A phenylalanine in a short helical stretch is the landmark of this site on the serine/threonine-protein kinase/endoribonuclease IRE2-like protein from Bilateria. Its ring lies among nonpolar side chains, with polar groups nearby, and faces a 66-residue helical minibinder. All structures here are models, so every effect on binding is a prediction rather than a measurement.

Target: MLSTLPQARPSALQVLAHPLFWSTAKQLQFFQDVSDWLEKESEQGALVRALEAGGDKVVRDNWHQHISMPLQTDLRKFRSYRGTSVRDLLRAMRNKKHHYRELPATVRRALGPMPDSFVGYFTSRFPRLLLHTHRTMRSCASEGLFSSYYSPASKAMDLCQAARPVAKDGPL

Starting binder: SLDAARRRMRQILRRLINYPGAEGDEADARYLEDLLRRFDAAGGDRALFRELWRELVDFAIRFLSQ

Predicted structure:
Amino acid sequence: MLSTLPQARPSALQVLAHPLFWSTAKQLQFFQDVSDWLEKESEQGALVRALEAGGDKVVRDNWHQHISMPLQTDLRKFRSYRGTSVRDLLRAMRNKKHHYRELPATVRRALGPMPDSFVGYFTSRFPRLLLHTHRTMRSCASEGLFSSYYSPASKAMDLCQAARPVAKDGPL
Amino acid sequence: SLDAARRRMRQILRRLINYPGAEGDEADARYLEDLLRRFDAAGGDRALFRELWRELVDFAIRFLSQ
């Protein structure tokens, strides 16, 4: 008697749960939740190190060089943002989201309306940011704050992608 | 609404076109750019939008399964 084993393939539902298919509002909330969480983590801790691993490609060497002049000028008022750090890019995004209504008009015009243009401003300039961050935070998937970002369909999709080779050190 | 769904599809297309995995496969990049061109040409046609959405989902299943 021959038996047929089911193949492990993503369904349309699993694909639609993938972060690239999230609404812009959900992507923005995810970035905020990640940055809030990372503020409680040690800079030398495993989670922050995992976020920064391969981060040069995420920030395209220095994320300050890839944002428009109004935002560059505004950020120079705050010397705490390291351009080589993914964590600091996420912190800058969270801070500008949090204080969006208080931003100078020139900065608000450059970022554009919430949520679509604001999120697009960063994700178009840093195309690896969303998936790099999502992969990094997988170790926190059981936390209540992150459970909606790592549904059963989403976790199955992550496993499919995790089977593909990656350019950096695999262990987190 | 159709307008909201069209905005979301365009966002997804732009995300996929810019995704580095697609850059590493020129056939995939060309397909996604063609899909975006056909999406723009379809305008507000509901039947064409549904077919283009199905193509996008089918691509994503194949792309993410590799």

That phenylalanine is target F21. In the starting model, binder I12 on helix 1 and L56 and A60 on helix 4 surround it. Each mutant is made from, and compared with, the template, meaning the best design so far. All changes are in the binder.

## Mutant 1: L64R

Q: What happens to binding of the target when the binder carries L64R?

A: Predicted binding deteriorates sharply. Binder L64, near the end of helix 4, rests against target V15 and H18. With arginine there, the complex cannot be modelled reliably, so the new contacts are unknown. A long, charged side chain is plausibly a poor substitute for leucine beside a valine. The template stays.

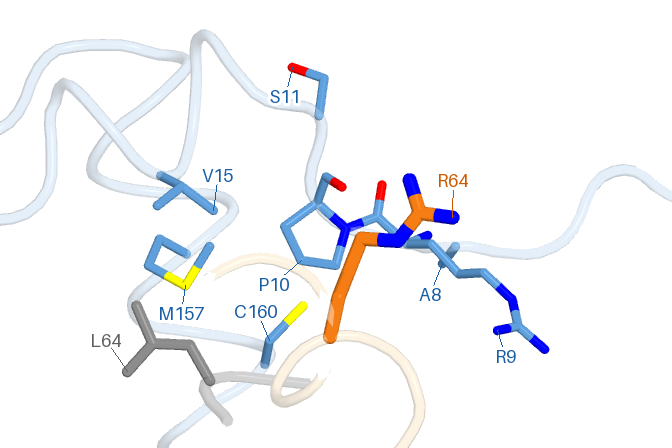
L64R laid onto the template's pose near target P10, V15 and M157, with the old side chain gray, the new one orange and target residues blue. Here and below, any dashes link polar atoms that lie close in one sampled model; the text counts only contacts that most of the models share.

## Mutant 2: R15H

Q: Is predicted binding gained or reduced with R15H?

A: Reduced. Binder R15, on helix 1, hydrogen-bonds to the backbone of target L20 and W22 and to T24, while also lying against L20. The histidine mutant yields no dependable pose. Histidine is shorter and has fewer hydrogen-bond donors, so it probably cannot span the same partners. R15 is kept.

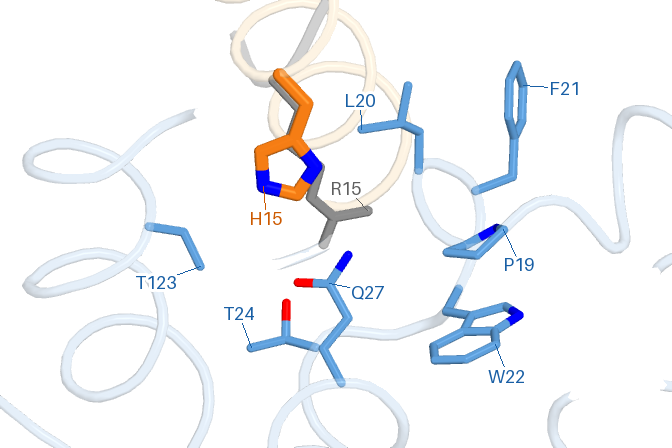
R15H laid onto the template's pose, with target L20, W22 and T24.

## Mutant 3: R7M/R8N/L64R

Q: In brief, what is the expected binding consequence of R7M/R8N/L64R?

A: A steep decline. On helix 1, binder R7 has no lasting target contact, while R8 hydrogen-bonds to the backbone of target F21. The mutant has no trustworthy pose to compare. L64R alone is enough for a large predicted loss, so little can be learned about the other changes. None is kept.

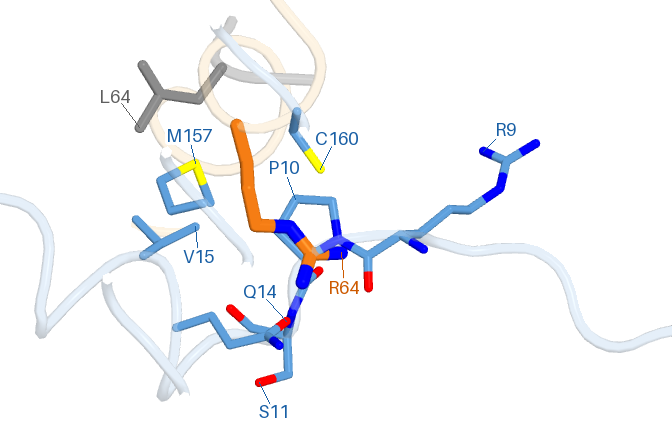
The L64R change of this mutant laid onto the template's pose, near target P10, V15 and M157.

## Mutant 4: R8H

Q: Relative to the template, is R8H modelled as a tighter or a looser binder?

A: Much tighter. Histidine preserves the hydrogen bond from binder position 8 to the backbone of target F21. The binder resettles, bringing its P20 against target P127 and its I61 against target R9. A shorter, less flexible side chain may hold the same bond in a better-fitting arrangement. This mutant becomes the template.

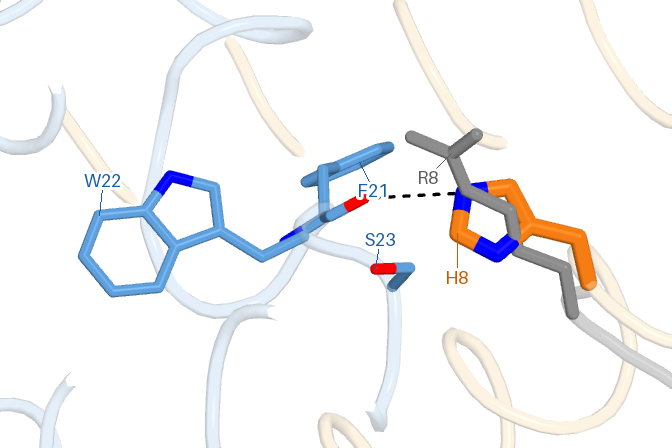
R8H beside target F21, W22 and S23.

## Mutant 5: I12M

Q: What does I12M do to predicted affinity for the target?

A: It lowers it. Binder I12 touches target F21, and methionine reaches target L16 as well. The binder moves, and its L16 and L64 also meet the F21 ring. However, binder H8 loses its bond to the F21 backbone, Q11 its bond to target D116, and P20 its contact with target R128. The longer side chain seems to buy nonpolar contact at the expense of polar anchors. The template is unchanged.

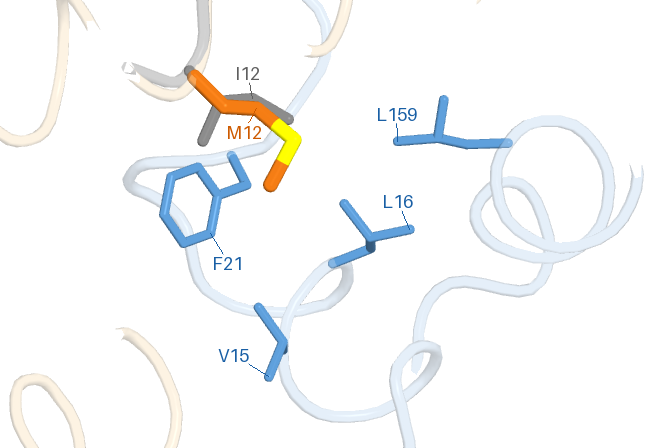
I12M with target L16 and F21, the old binder laid onto the new pose.

## Mutant 6: Q11N

Q: Does Q11N make for a weaker or a stronger binder in the prediction?

A: A stronger one. In the template, binder Q11 on helix 1 hydrogen-bonds to target D116. Asparagine, with the same amide on a shorter stem, reaches both T24 and D116. As the binder adjusts, its R15 adds a bond to target Q27 and its R50 meets target P165, though I61 leaves target R9. The shorter amide appears better spaced for this polar patch. N11 joins H8 in the template.

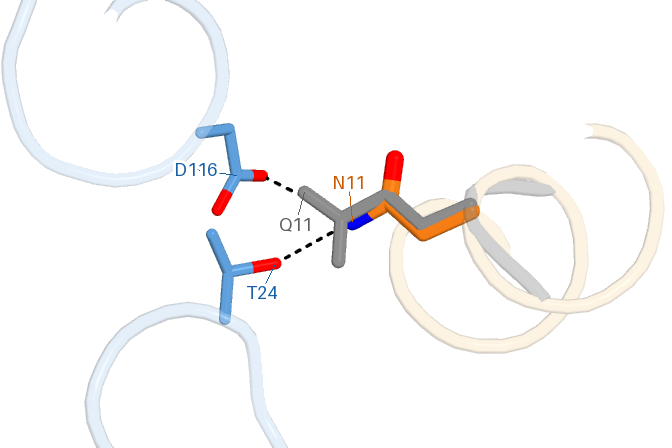
Q11N with target T24 and D116, the old binder laid onto the new pose.

## Mutant 7: R7K/F49R/I61T

Q: How does binding respond when the binder carries R7K/F49R/I61T?

A: It is predicted to deteriorate badly, and no credible pose emerges. In the template, binder R7 only grazes target D116, and F49 on helix 4 only grazes target P165. Binder I61, further along that helix, sits against target S11, A12 and V15. A smaller, more polar threonine there is the natural suspect, but the changes are not tested separately. All are dropped.

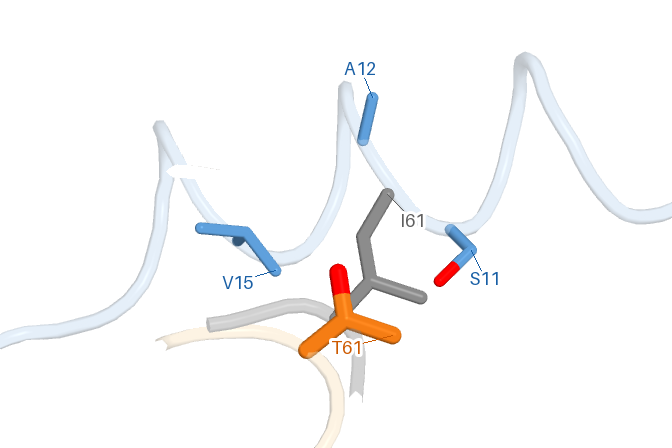
The I61T change with target S11, A12 and V15.

## Mutant 8: R15N

Q: Is binding expected to be gained or reduced with R15N?

A: Greatly reduced. Asparagine hydrogen-bonds to target Q27 and T123 but gives up arginine's hold on target L20, W22 and T24. The binder repositions, and its R14 and N18 find the backbone of target D116 and S124, respectively. These new bonds apparently cannot replace the old network in this template, so R15 stays.

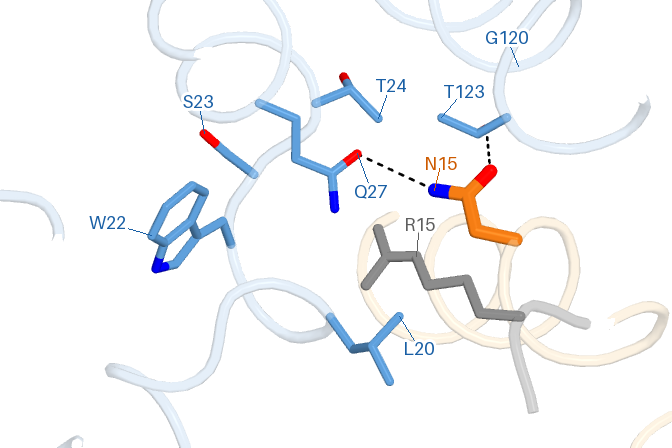
R15N with target L20, W22, T24, Q27 and T123.

## Mutant 9: I61W

Q: What is the predicted binding consequence of I61W?

A: A large decline. Tryptophan still touches target S11 and V15 but loses A12. The binder is displaced, gaining contacts from its N18 to target S124 and from its A22 backbone to target R128, while its R15 lets go of target Q27. The broad ring is probably too bulky for a surface that accommodates isoleucine. I61 stays.

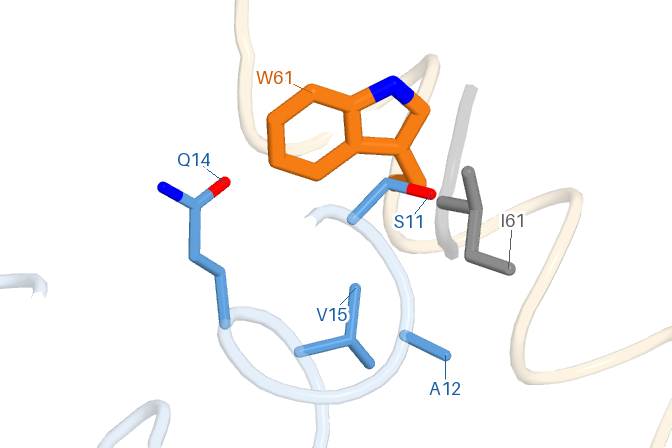
I61W with target S11, A12 and V15.

## Mutant 10: A22W

Q: Is A22W predicted to bind more tightly or more loosely than the template?

A: More loosely. Neither alanine nor tryptophan at this helix 2 position makes steady contact with the target. The binder's placement changes and its R50 leaves target P165, but the contacts offer no clear explanation. The change is discarded.

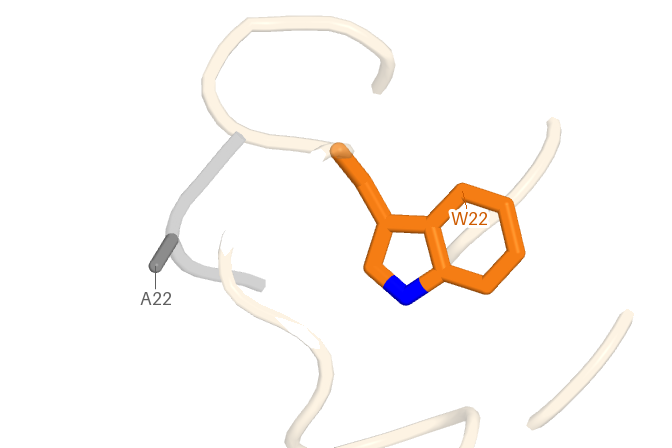
A22W, the old binder laid onto the new pose, with no target residue close enough to draw.

## Mutant 11: R15L

Q: What does R15L do to modelled affinity?

A: It lowers it substantially. Leucine keeps nonpolar contact with target L20 and adds T123, but its side chain cannot hydrogen-bond. The links to the target backbone, T24 and Q27 vanish, and in the altered pose binder N11 also loses target D116. Nonpolar contact alone seems insufficient here. The template stands.

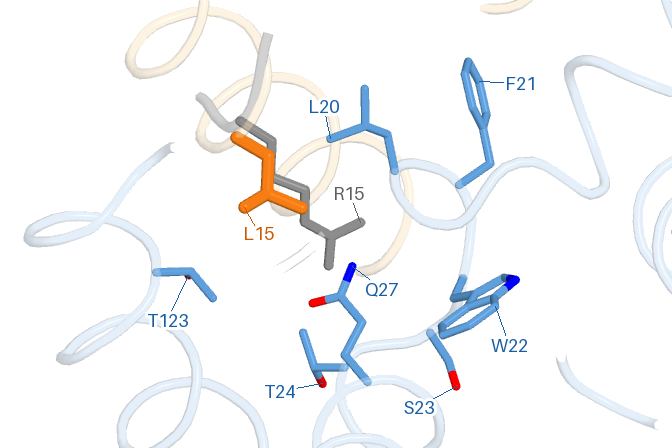
R15L with target L20, W22, T24 and T123.

## Mutant 12: I12V/L16F/A22V

Q: Would I12V/L16F/A22V be expected to weaken or strengthen binding?

A: Strengthen it. Binder V12 keeps the contact with target F21. Binder L16, on helix 1, only brushes target L20, whereas phenylalanine lies against both L20 and F21. V22, like alanine, stays clear of the target. With the binder reseated, its L64 meets target M157 and bonds through its backbone to target Q161, and its S65 reaches target R9; its R50 leaves target P165.

Fuller coverage of a nonpolar patch by F16 is an attractive explanation, but no change is isolated here. All three enter the template.

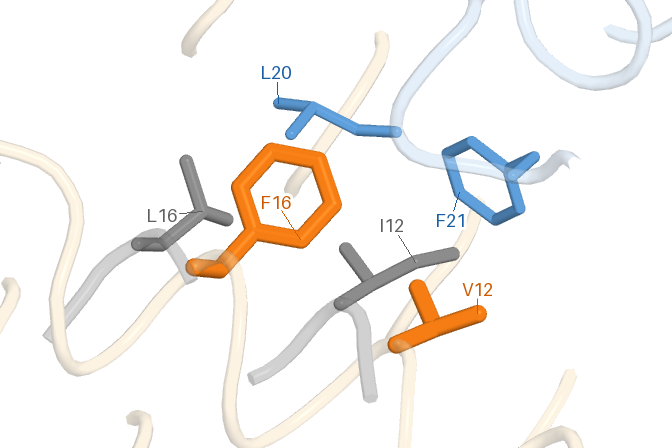
The I12V and L16F changes with target L20 and F21.

## Mutant 13: E23R

Q: What happens to predicted binding when the binder carries E23R?

A: It stays about level. Binder position 23, on helix 2, has no persistent target contact with either side chain, which probably explains why reversing its charge matters so little. The template keeps E23.

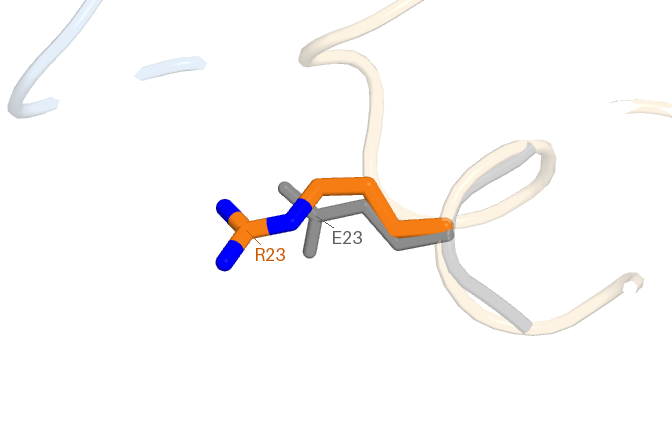
E23R, with no target residue close enough to draw.

## Mutant 14: L64V

Q: Is modelled binding gained or reduced with L64V?

A: Reduced by a wide margin. Valine retains target H18 but loses M157 and the backbone bond to target Q161. Neighbouring binder S65 comes away from target R9 and P10. Taken with L64R, this suggests that the position needs both leucine's nonpolar character and its reach. L64 stays.

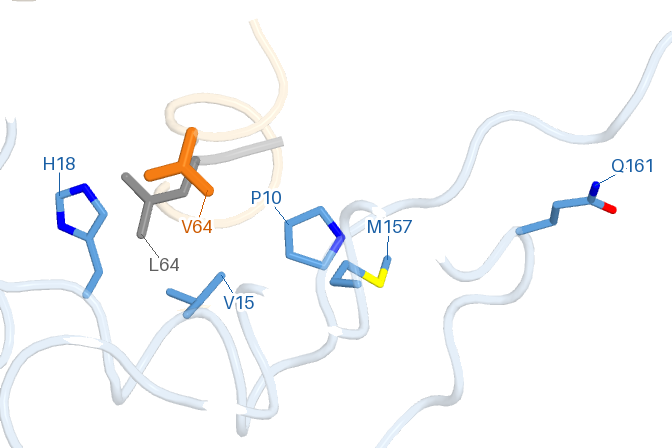
L64V with target P10, H18, M157 and Q161.

## Mutant 15: N18L

Q: Briefly, what binding consequence is predicted for N18L?

A: Essentially none. Binder N18, at the end of helix 1, skims target S124 and P127. Leucine makes firmer contact with S124, but a small polar serine presumably offers it little to bury. N18 is retained.

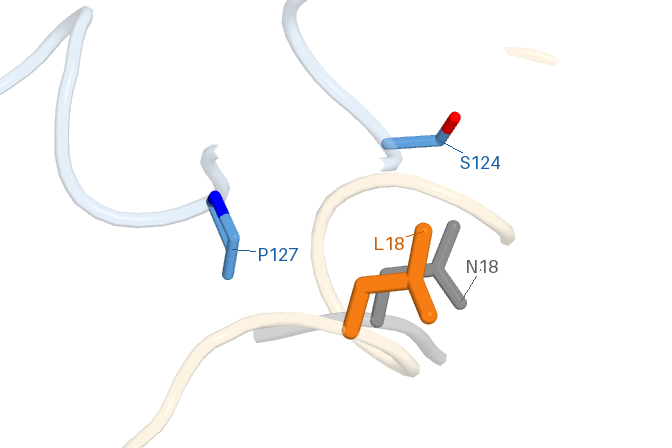
N18L with target S124 and P127.

## Mutant 16: V12I

Q: Compared with the template, is V12I a tighter or a looser binder?

A: Neither; predicted affinity roughly matches. Both side chains touch target F21, and a new contact between binder Y19 and target L172 brings no evident benefit. This reversal suggests that the gain in mutant 12 comes from L16F, A22V or both. The template keeps V12.

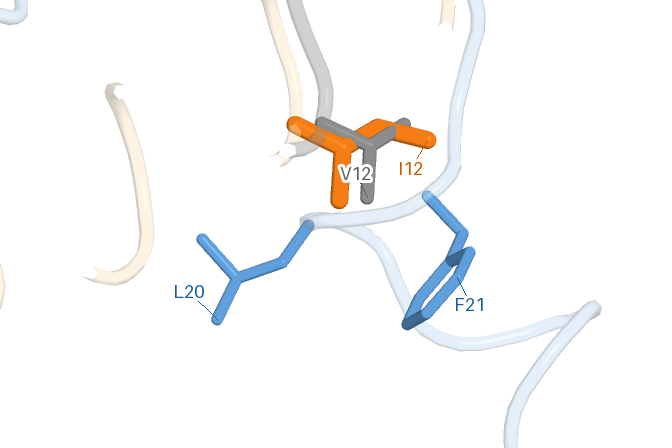
V12I with target L20 and F21.

## Mutant 17: R15N/E23R/F39L

Q: What does R15N/E23R/F39L do to computed affinity?

A: It leaves it about unchanged. Binder N15 keeps the contact and backbone bond with target L20 but loses W22, T24 and Q27. Binder R23 faintly touches target S124 and P127, and position 39, on helix 3, remains off the interface. Binder Y19 gains target L20 and L56 gains target F21, while N11 touches target T24 without bonding to it and S65 leaves target R9.

Unlike in mutant 8, asparagine holds on to L20, which may help. The template and accompanying changes also differ, so the source of this tolerance is uncertain. Nothing is carried forward.

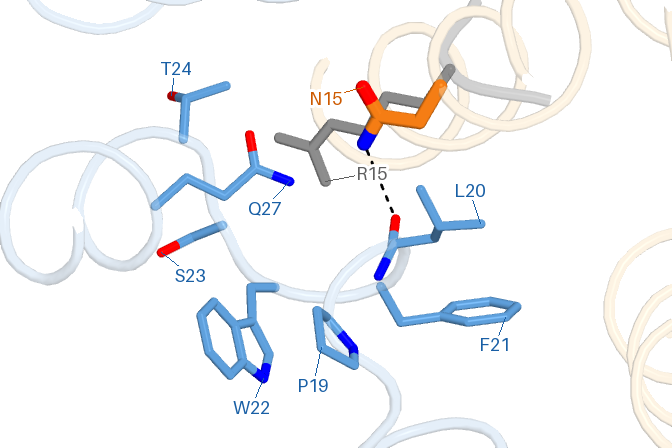
The R15N change with target L20, W22, T24 and Q27.

## Mutant 18: R15N/E23R/A29V

Q: Is R15N/E23R/A29V predicted to be a weaker or a stronger binder?

A: A weaker one. Binder N15 again holds only target L20, and N11 again loses its bond to target T24. Neither R23 nor V29, on helix 3, engages the target. This time the binder shifts, and its L64 loses target M157 and Q161, which may account for the drop. The difference from mutant 17 could reflect either adding A29V or lacking F39L. The template stays.

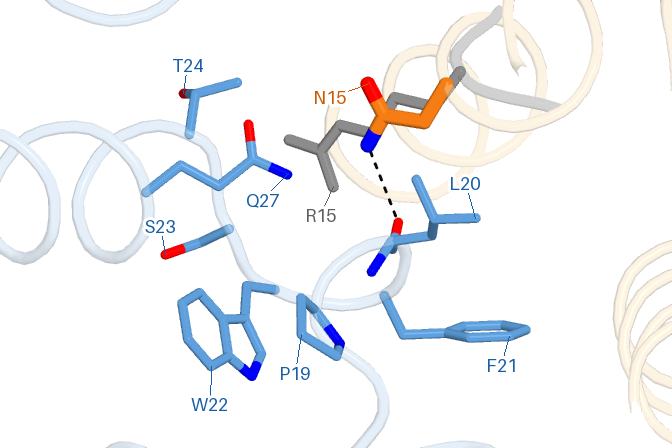
The R15N change of this mutant with target L20, W22, T24 and Q27.

## The resulting design

The best design is mutant 12, which carries R8H/Q11N/I12V/L16F/A22V relative to the start. It is predicted to bind far better than the starting binder, and its interface is modelled with confidence.

Final binder: SLDAARRHMRNVLRRFINYPGVEGDEADARYLEDLLRRFDAAGGDRALFRELWRELVDFAIRFLSQ

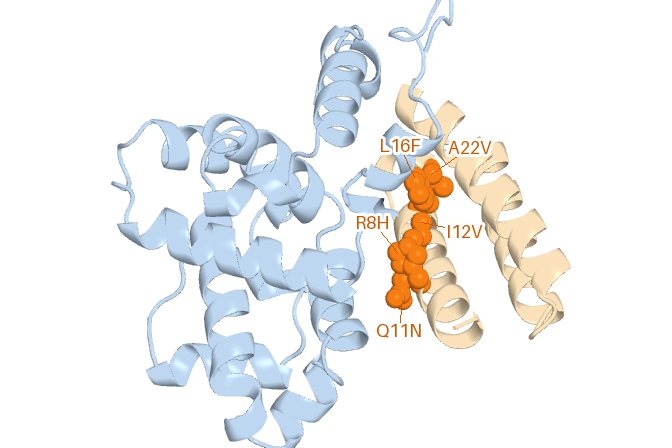
The final complex, with the target pale blue, the binder pale orange and the side chains that differ from the start as orange spheres.

## What the target asks of a binder

The predictions favor a nonpolar enclosure for target F21, supplied by binder V12, F16, W53 and A60. Valine and isoleucine serve about equally at position 12, while the longer methionine fares worse.

Beside that enclosure, they favor well-spaced hydrogen bonds from helix 1: histidine at 8 for the target F21 backbone, asparagine at 11 for target T24 and D116, and arginine at 15 for the backbone of target L20 and W22 and for T24 and Q27. Arginine is the most dependable choice at 15, since asparagine matches it in only one combination and histidine and leucine fall short.

On helix 4, they favor medium-sized aliphatic side chains: isoleucine at 61 against target S11, A12 and V15, and leucine at 64 against target H18 and M157. They disfavor tryptophan at 61, arginine or valine at 64, and tryptophan at 22 despite its lack of contact. The substitutions tried at peripheral positions 18 and 23 offer little, and extra contacts are not predicted to pay when they displace the established hydrogen bonds.